A nanobody against putative replication factor C subunit 4 from Toxoplasma gondii

The surface covered by this nanobody was a largely helical patch on the putative replication factor C subunit 4 of Toxoplasma gondii. It offered an exposed tryptophan, a small alanine and several leucines, bordered by arginines and a lysine. Everything that follows, structures and binding outcomes alike, came from computation and was never measured.

The target sequence: MRIWISLSLQVCDNPPPEAVRSMLMECLAGKWREAHDIAAELLRRGYTPMDVVLTTRSVLSRFENECKEHILLEYLKYVGLAHMTMSAGLSTPLQLDKMLANLCRVSLVLPA

The starting nanobody: EVQLVESGGGLVQAGGSLRLSCVASGINIENNFMAWYRQPPGNERDWVATIFLDNPDYADSVKGRFTVSRDNAKNTLYLQMNSLEPEDTATYYCWDNQNDIWGQGTLVTVSS

The two are predicted to dock like this:
């Protein structure tokens, strides 16, 4: 009972959009460690990897002024792939790490 | 066929050193986002170190003691582990983000 109540309180809300936005800004800068630390802190607070991915999708809908469109489209692609993989039953922190690595790679490797 | 094979694990006394290798076949890892993870006995798999475009990152628990590097001629990723502590005891895994593959792991045991 006590564990159930604590878990229920922790997972009733979505992750703070501003934390997820900060995570994405670190990815745009190619800063894997900083993005990873934000995601790990969200998971430590009791959010699931799927909660983080869904909020990331929502935050990206407001990202057109933060990066070039072609970078934003790649971000949407990799976030969509993470969502599909997690929906297929692989909702693990490692899938978040994969997503974040792809986002960092896009921002550093695809200049034009 | 894409494959990662870790080696170099073993039993070592605290304060000792080990060098882990991850040999890749079927892919070229030169520009890949590569990482080391570890799974302590009875615990979840934790991030240890990342290397991308010659830019390494480290978990705080290993920073200053561990060094990740890669040898492009041998298509091999390395993890040099110095000043080993009993809490470093874990199975160590190599990961390639671009191909989303893991090695089978190599066990490191640090005795006090």
């Amino acid at each position: 009972m006590r564990i159930w109540i604590s878990l229920s309180l922790q997972v009733c809300d979505n992750p703070p959009p501003e934390a997820v936005r900060s995570m994405l800004m670190e990815c745009l800068a190619g800063k894997w460690r900083e993005a990873h630390d934000i995601a790990a802190e969200l998971l430590r607070r009791g959010y699931t990897p799927m909660d983080v991915v869904l909020t990331t999708r929502s935050v990206l809908s407001r990202f057109e002024n933060e990066c070039k469109e072609h970078i934003l489209l790649e971000y949407l692609k990799y976030v969509g792939l993470a969502h599909m993989t997690m929906s297929a039953g692989l909702s693990t922190p490692l899938q978040l790490d994969k997503m974040l690595a792809n986002l960092c790679r896009v921002s550093l490797v695809l200049p034009a | 066929e894409v494959q990662l094979v870790e080696s170099g694990g073993g039993l070592v006394q605290a304060g000792g050193s080990l060098r882990l290798s991850c040999v890749a076949s079927g892919i070229n890892i030169e520009n890949n986002f590569m990482a080391w993870y570890r799974q302590p006995p009875g615990n979840e798999r934790d991030w240890v170190a990342t290397i991308f475009l010659d830019n390494p990152d480290y978990a705080d628990s290993v920073k200053g003691r561990f060094t990740v590097s890669r040898d492009n001629a041998k298509n091999t990723l390395y993890l040099q582990m110095n000043s080993l502590e009993p809490e470093d005891t874990a199975t160590y895994y190599c990961w390639d983000n671009q191909n989303d593959i893991w090695g089978q792991g190599t066990l490191v045991t640090v005795s006090s």

Residues are numbered sequentially along each chain, without an antibody numbering scheme. In the starting model, the binder's Phe33, Trp47 and Thr50 gathered around the target's Trp32, while the binder's Tyr37 and Trp102 covered the target's Leu94. Salt bridges joined the binder's Asp60 and Asp100 to the target's Arg33 and Lys98, respectively. A script chose the changes, and each mutant was built on and compared with the running best, initially this starting design.

1. The first mutant changed Phe33 to Tyr in CDR1 and Asp57 to Asn in CDR2. Phe33 had rested against the target's Trp32 and Ala101, and Asp57 against its Arg33. The pair was expected to weaken binding greatly, and no reliable complex emerged. Removing a negative charge beside an arginine may have hurt, but the effects of the two changes could not be separated.

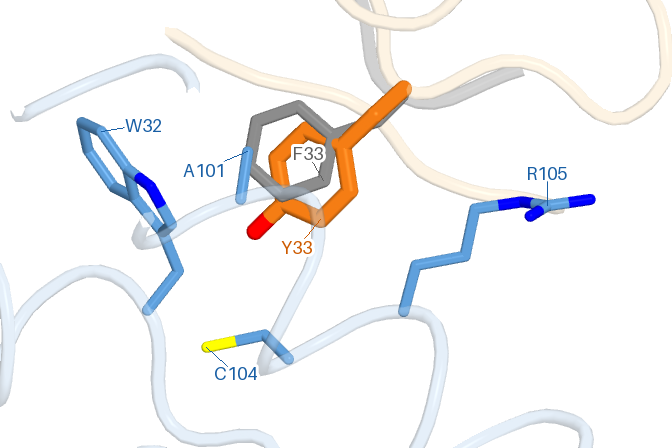
Phe33 to Tyr near the target's Trp32, Ala101, Cys104 and Arg105, with the old side chain gray, the new one orange and target residues blue. Each close-up shows one of several predicted models, with close polar atoms joined by dashes; the discussion ignores those that don't recur across predictions.

2. Next came Asn97 to Gln in CDR3, where the asparagine had touched the target's Ala101. In our computational screen, this was predicted to weaken binding sharply, leaving the binder without a dependable placement. Glutamine carries the same amide one carbon farther out, so the site may have had little room for a longer polar side chain.

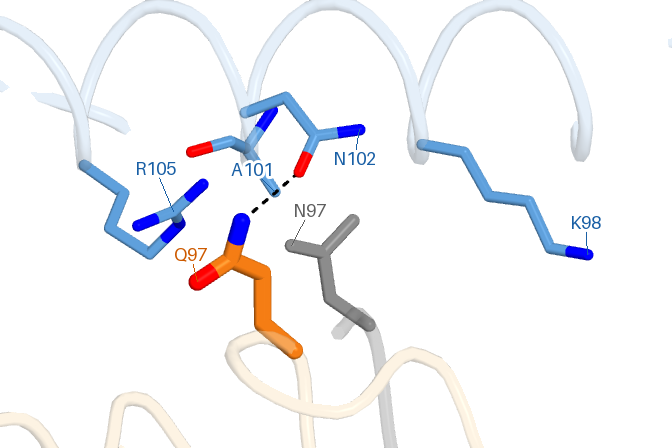
Asn97 to Gln beside the target's Lys98, Ala101, Asn102 and Arg105.

3. This mutant combined Leu53 to Phe, Tyr58 to Phe and Asp100 to Tyr. Leu53 and Tyr58, in CDR2, had only grazed the target's Leu108 and Arg33, respectively, whereas Asp100, in CDR3, had paired with its Lys98. With these changes in place, the binder was predicted to hold far more loosely, and its position became uncertain. Tyrosine could not replace the salt bridge, though either phenylalanine might also have contributed.

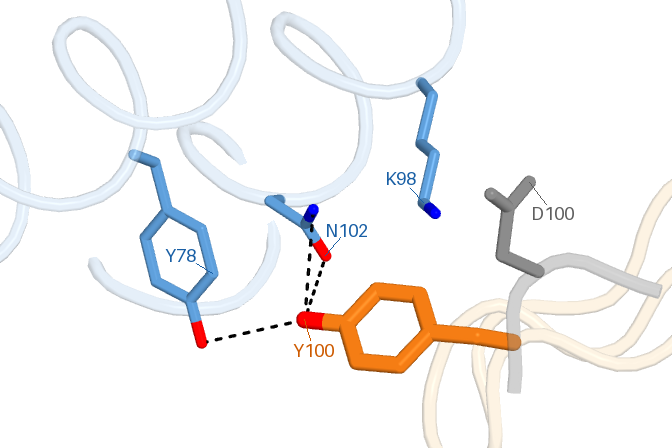
Asp100 to Tyr near the target's Tyr78, Lys98 and Asn102.

4. Phe33 to Gln came with Asp100 to Ser, replacing the ring against the target's Trp32 and Ala101 and the charge facing its Lys98. Computed affinity turned out far lower, with no trustworthy arrangement of the two proteins. A hydrophobic contact and an ion pair had been given up together, and either loss could have mattered.

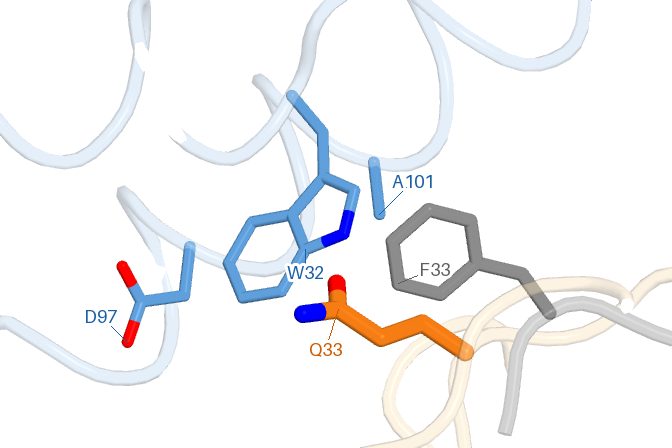
Phe33 to Gln near the target's Trp32, Asp97 and Ala101.

5. Here Asp57 changed to Glu, at the CDR2 position lying against the target's Arg33. All told, this mutant was predicted to bind more strongly, and it became the running best. Glu57 touched the same arginine, so the contacts did not explain the gain. Its extra carbon may have let the negative charge settle more comfortably near the positive one.

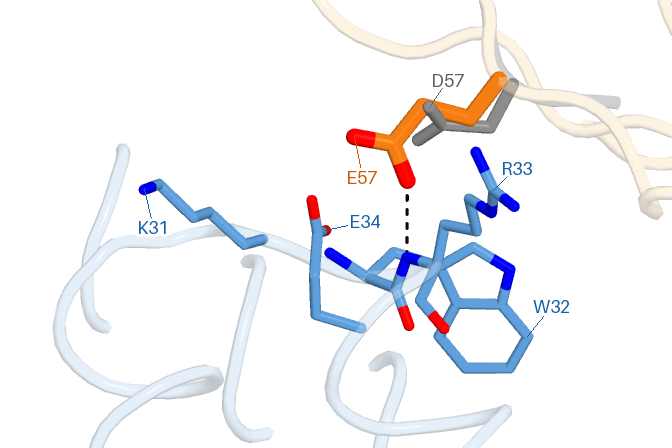
Asp57 to Glu beside the target's Lys31, Trp32, Arg33 and Glu34.

6. On the Glu57 background came Phe33 to Leu, Trp95 to Tyr and Asp100 to Asn. Phe33 had met the target's Trp32 and Ala101, Trp95 in CDR3 its Lys98 and Ala101, and Asp100 its Lys98. The mutant lost much of its predicted affinity and could not be placed reliably. Shrinking two large side chains around the alanine while neutralizing the aspartate plausibly left too little support.

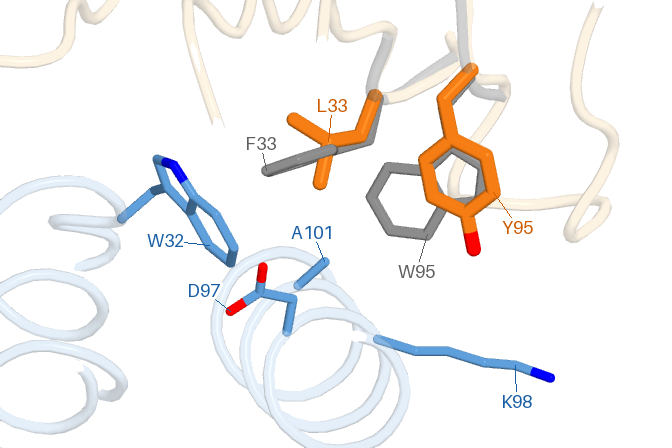
Phe33 to Leu and Trp95 to Tyr, overlaid on the earlier pose, with the target's Trp32, Asp97, Lys98 and Ala101.

7. Phe33 to Gly removed the whole side chain that lay against the target's Trp32 and Ala101. This was expected to weaken binding severely, and no convincing complex formed in the model. As a lone change, it showed that the position mattered. Glycine probably left a hollow where the ring had been, and may also have loosened CDR1.

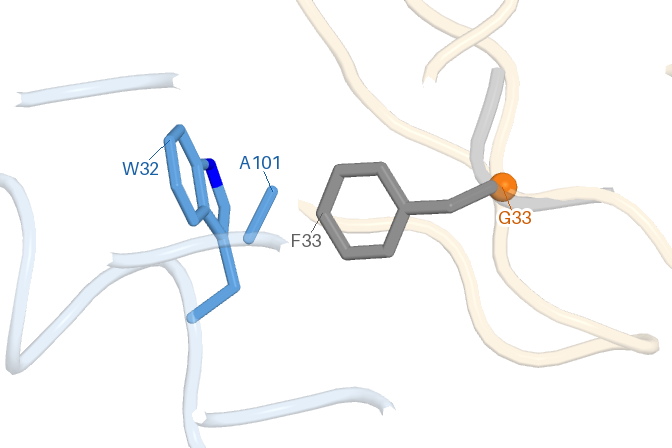
Phe33 to Gly, overlaid on the earlier pose, with the target's Trp32 and Ala101.

8. Then Asn97 changed to Asp. In the running best, this asparagine touched the target's Ala101 and hydrogen-bonded to its Asn102. Our calculations predicted much weaker binding. The new aspartate formed a salt bridge with the target's Lys98, but the binder shifted. Its Phe33 left the target's Trp32 for Leu94, Asp97 and Lys98, and its Tyr37 lost hold of the target's Leu94 and Asp97. The new ion pair apparently came at the expense of the original fit.

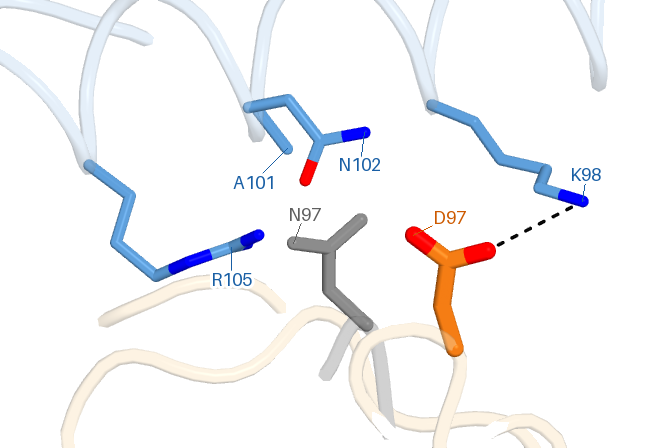
Asn97 to Asp among the target's Lys98, Ala101, Asn102 and Arg105.

9. Asn97 to Glu replaced the same neighbor of the target's Ala101 and Asn102. Once it was made, the binder was predicted to bind more loosely. Glu97 kept both contacts and added a salt bridge to the target's Arg105, while the binder's Tyr37 lost its packing against the target's Asp97. The cost of taking a charge out of water may have outweighed the added attraction.

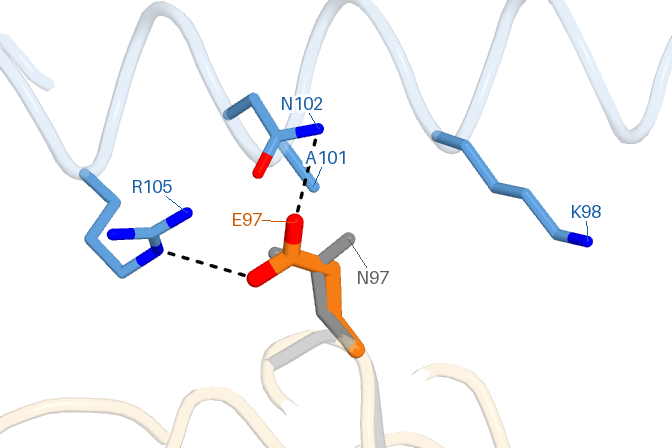
Asn97 to Glu among the target's Lys98, Ala101, Asn102 and Arg105.

10. Asp100 to Asn, on its own, altered the salt-bridge partner of the target's Lys98. Predicted affinity came out lower. Asn100 still lay against the lysine, but the ion pair was gone, and a contact gained between the binder's Phe52 and the target's Val109 did not compensate. Since the two side chains are almost the same shape, charge was the likely difference.

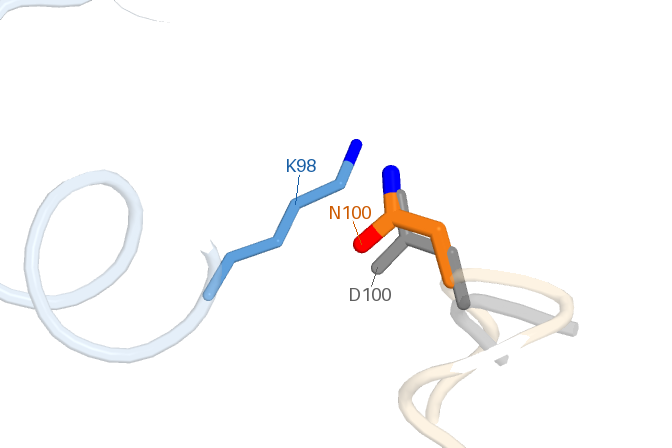
Asp100 to Asn beside the target's Lys98.

11. This mutant paired Asn97 to Asp with Gln98 to Glu in CDR3. Asn97 had engaged the target's Ala101 and Asn102, and Gln98 had leaned on its Arg105. Overall, it was computed to bind far more weakly. Glu98 made a salt bridge with Arg105, but the binder's Asp97 only brushed the target's Lys98 and Asn102. The binder's Tyr37 and Arg45 also lost packing contacts. The aspartate had already fared badly alone, so Glu98 could not be judged.

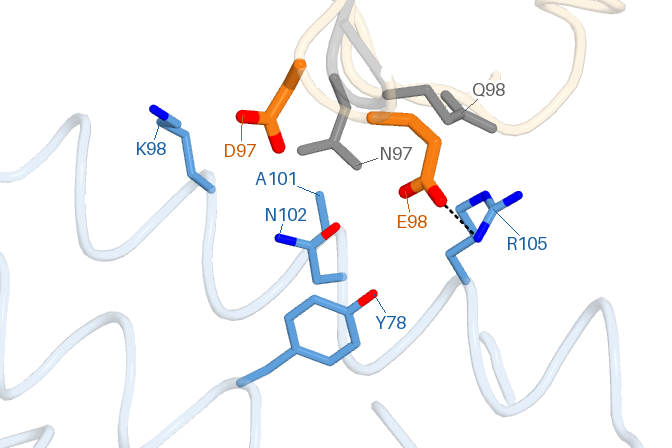
Asn97 to Asp and Gln98 to Glu near the target's Tyr78, Lys98, Ala101, Asn102 and Arg105.

12. Thr50 to Ile, in CDR2, was combined with Asp100 to Ser. Thr50 had touched and hydrogen-bonded to the target's Trp32, and Asp100 had paired with its Lys98. The mutant lost a great deal of computed affinity, and its docking was uncertain. Isoleucine lacks the hydroxyl and serine lacks the charge, so both losses may have counted.

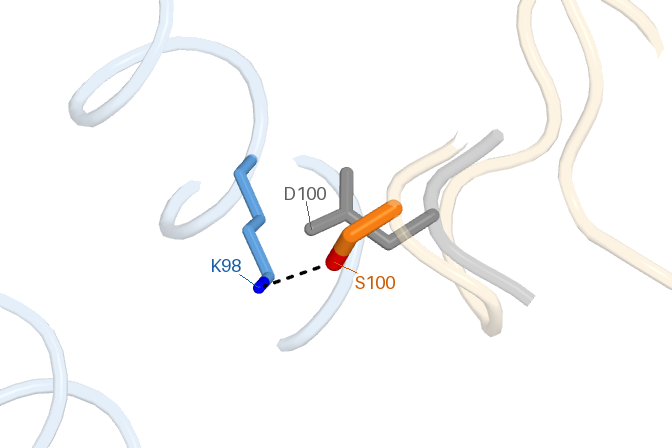
Asp100 to Ser beside the target's Lys98.

13. Next were Glu57 to Asp and Gln98 to Arg, at positions touching the target's Arg33 and Arg105, respectively. Together they were expected to weaken binding considerably. Asp57 still met Arg33, but Arg98 found no lasting partner, and the binder's Arg45 and Asp100 lost their packing against the target's Leu94 and Lys98. The reversal undid an earlier gain, and repulsion between Arg98 and the target's Arg105 may have added to the damage.

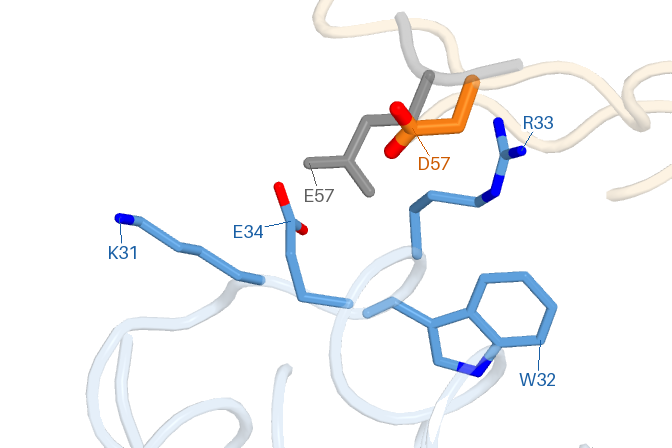
Glu57 to Asp beside the target's Lys31, Trp32, Arg33 and Glu34.

14. Asn55 to Arg, in CDR2, came with Asn97 to Leu. Asn55 had made no consistent contact, while Asn97 had met the target's Ala101 and Asn102. Our screen predicted stronger binding, and both changes entered the running best. Arg55 just reached the target's Gly30 and Leu108, and Leu97 rested on Ala101 without the hydrogen bond. The binder's Trp95 traded the target's Ala101 for Leu94, and its Phe52 gained the target's Val109. A compact, nonpolar leucine plausibly suited the alanine, although neither change was tested alone.

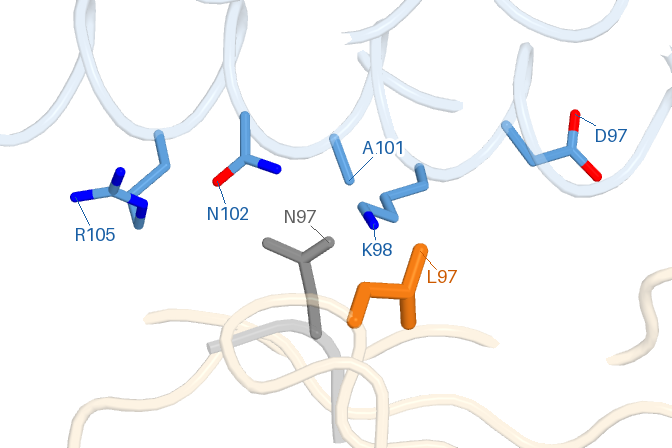
Asn97 to Leu among the target's Asp97, Lys98, Ala101, Asn102 and Arg105.

15. Leu97 to Glu then replaced the side chain covering the target's Ala101. With this change, the modelled binder held far more loosely. Glu97 again touched Ala101, hydrogen-bonded to the target's Asn102 and formed a salt bridge with its Arg105. However, the binder's Tyr37 lost packing against the target's Asp97, and its Arg45 and Trp95 left the target's Leu94. Polar bonds here again seemed to cost a good fit elsewhere.

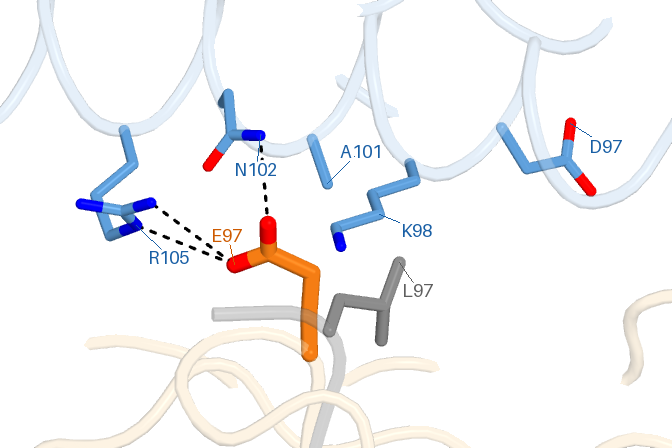
Leu97 to Glu among the target's Asp97, Lys98, Ala101, Asn102 and Arg105.

16. This mutant carried Phe33 to Tyr, Phe52 to Tyr and Tyr58 to Asn. Phe33 had touched the target's Trp32 and Ala101, Phe52 in CDR2 its Arg105, Leu108 and Val109, and Tyr58 only the edge of its Arg33. Predicted affinity proved higher, and all three changes joined the running best. Tyr33 kept its partners and added the target's Cys104 and Arg105, Tyr52 gave up Val109, and Asn58 made a backbone hydrogen bond with Arg33. The binder's Asn31 and Gln98 gained hydrogen bonds to the target's Arg105 and Asn102, respectively. Its Lys63 no longer crowded the like-charged Arg33, though its Arg45 left the target's Leu94. No single change could be credited, but Tyr33, present in the first mutant too, was evidently acceptable in this setting.

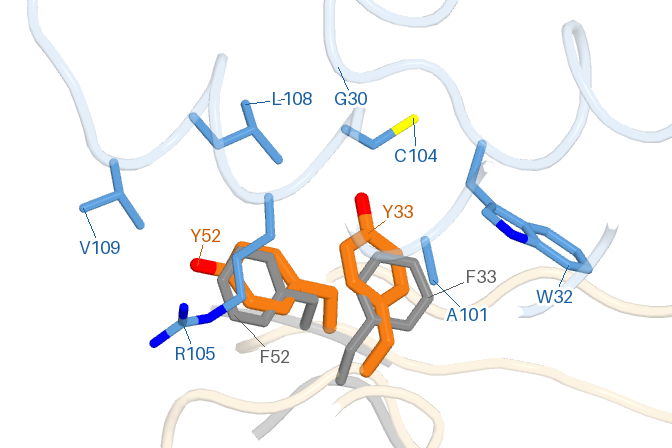
Phe33 to Tyr and Phe52 to Tyr with the target's Gly30, Trp32, Ala101, Cys104, Arg105, Leu108 and Val109.

17. Tyr33 to Lys replaced the ring spanning the target's Trp32, Ala101, Cys104 and Arg105. On balance, this mutant was predicted to bind far more weakly, with no credible placement. A flexible lysine probably could not reproduce the flat aromatic surface, and it would have brought positive charge close to the target's Arg105.

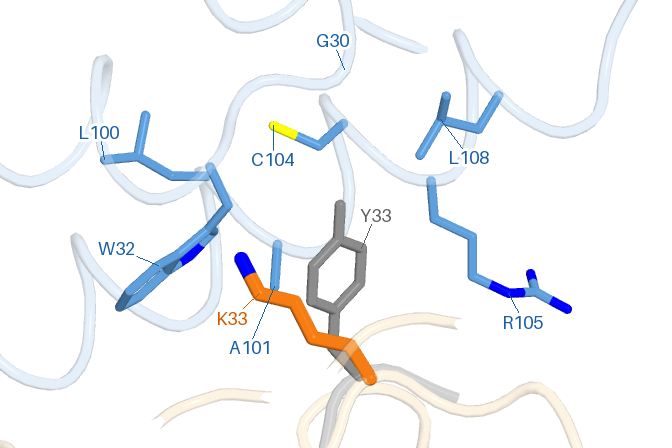
Tyr33 to Lys, overlaid on the earlier pose, with the target's Trp32, Ala101, Cys104 and Arg105.

18. Asn32 to Gly, in CDR1, was joined by Glu57 to Lys and Leu97 to Arg. Asn32 had skimmed the target's Arg105, Glu57 had lain against its Arg33 and near its Glu34, and Leu97 had covered its Ala101. The mutant lost much of its expected affinity, and the model gave no dependable complex. Adding positive charges to face an already basic surface was a likely cause, though the glycine may have contributed.

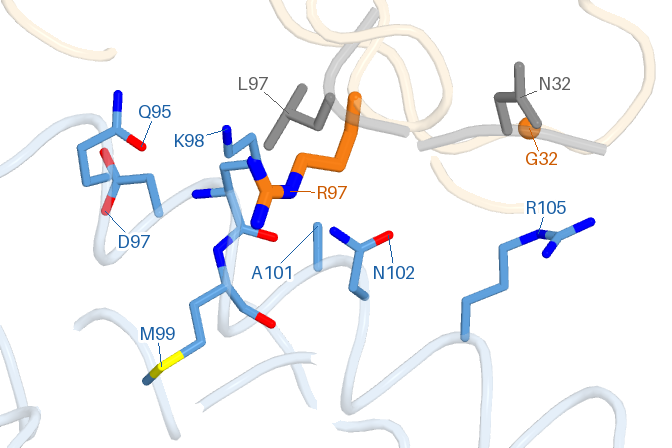
Leu97 to Arg and Asn32 to Gly, overlaid on the earlier pose, with the target's Lys98, Ala101, Asn102 and Arg105.

The best design overall was mutant 16, carrying Phe33 to Tyr, Phe52 to Tyr, Asn55 to Arg, Asp57 to Glu, Tyr58 to Asn and Asn97 to Leu. It was predicted to bind far better than the starting nanobody, and its interface was modelled with confidence.

Its sequence: EVQLVESGGGLVQAGGSLRLSCVASGINIENNYMAWYRQPPGNERDWVATIYLDRPENADSVKGRFTVSRDNAKNTLYLQMNSLEPEDTATYYCWDLQNDIWGQGTLVTVSS

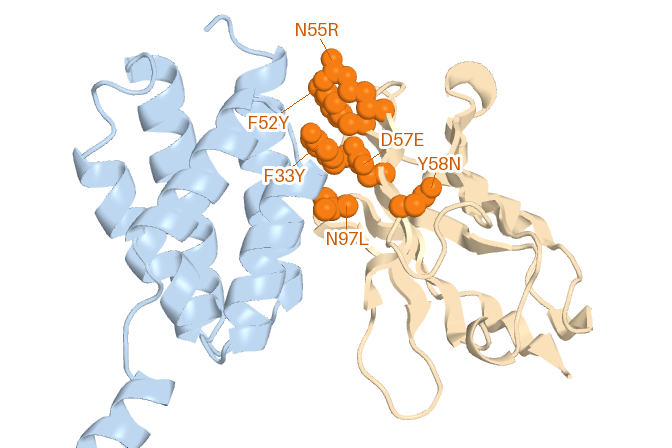
The whole final complex, with the target pale blue, the binder pale orange and the side chains that differ from the start as orange spheres.

So what did this target want from a binder? The predictions favored an aromatic ring at binder position 33, against the target's Trp32 and Ala101, and a compact, uncharged side chain at binder position 97, with leucine in the best design. At the basic rim they favored acids: glutamate over aspartate at binder position 57, beside the target's Arg33, and aspartate at binder position 100, paired with its Lys98.

Other binder residues supported the modelled interface without being tested singly. Trp47 and Thr50 flanked the target's Trp32, while Tyr37, Trp95 and Trp102 covered its Leu94. Tyr52 and Gln98 lay along the target's Arg105, and Asn58 and Asp60 held its Arg33.

The predictions argued against removing the ring at binder position 33, neutralizing position 100, or placing glutamine or an acid at position 97. Positive charge at binder positions 57, 97 and 98 also fared badly, though only in combination with other changes. A new salt bridge was no guarantee of higher predicted affinity, since each one made from position 97 came with lost packing elsewhere.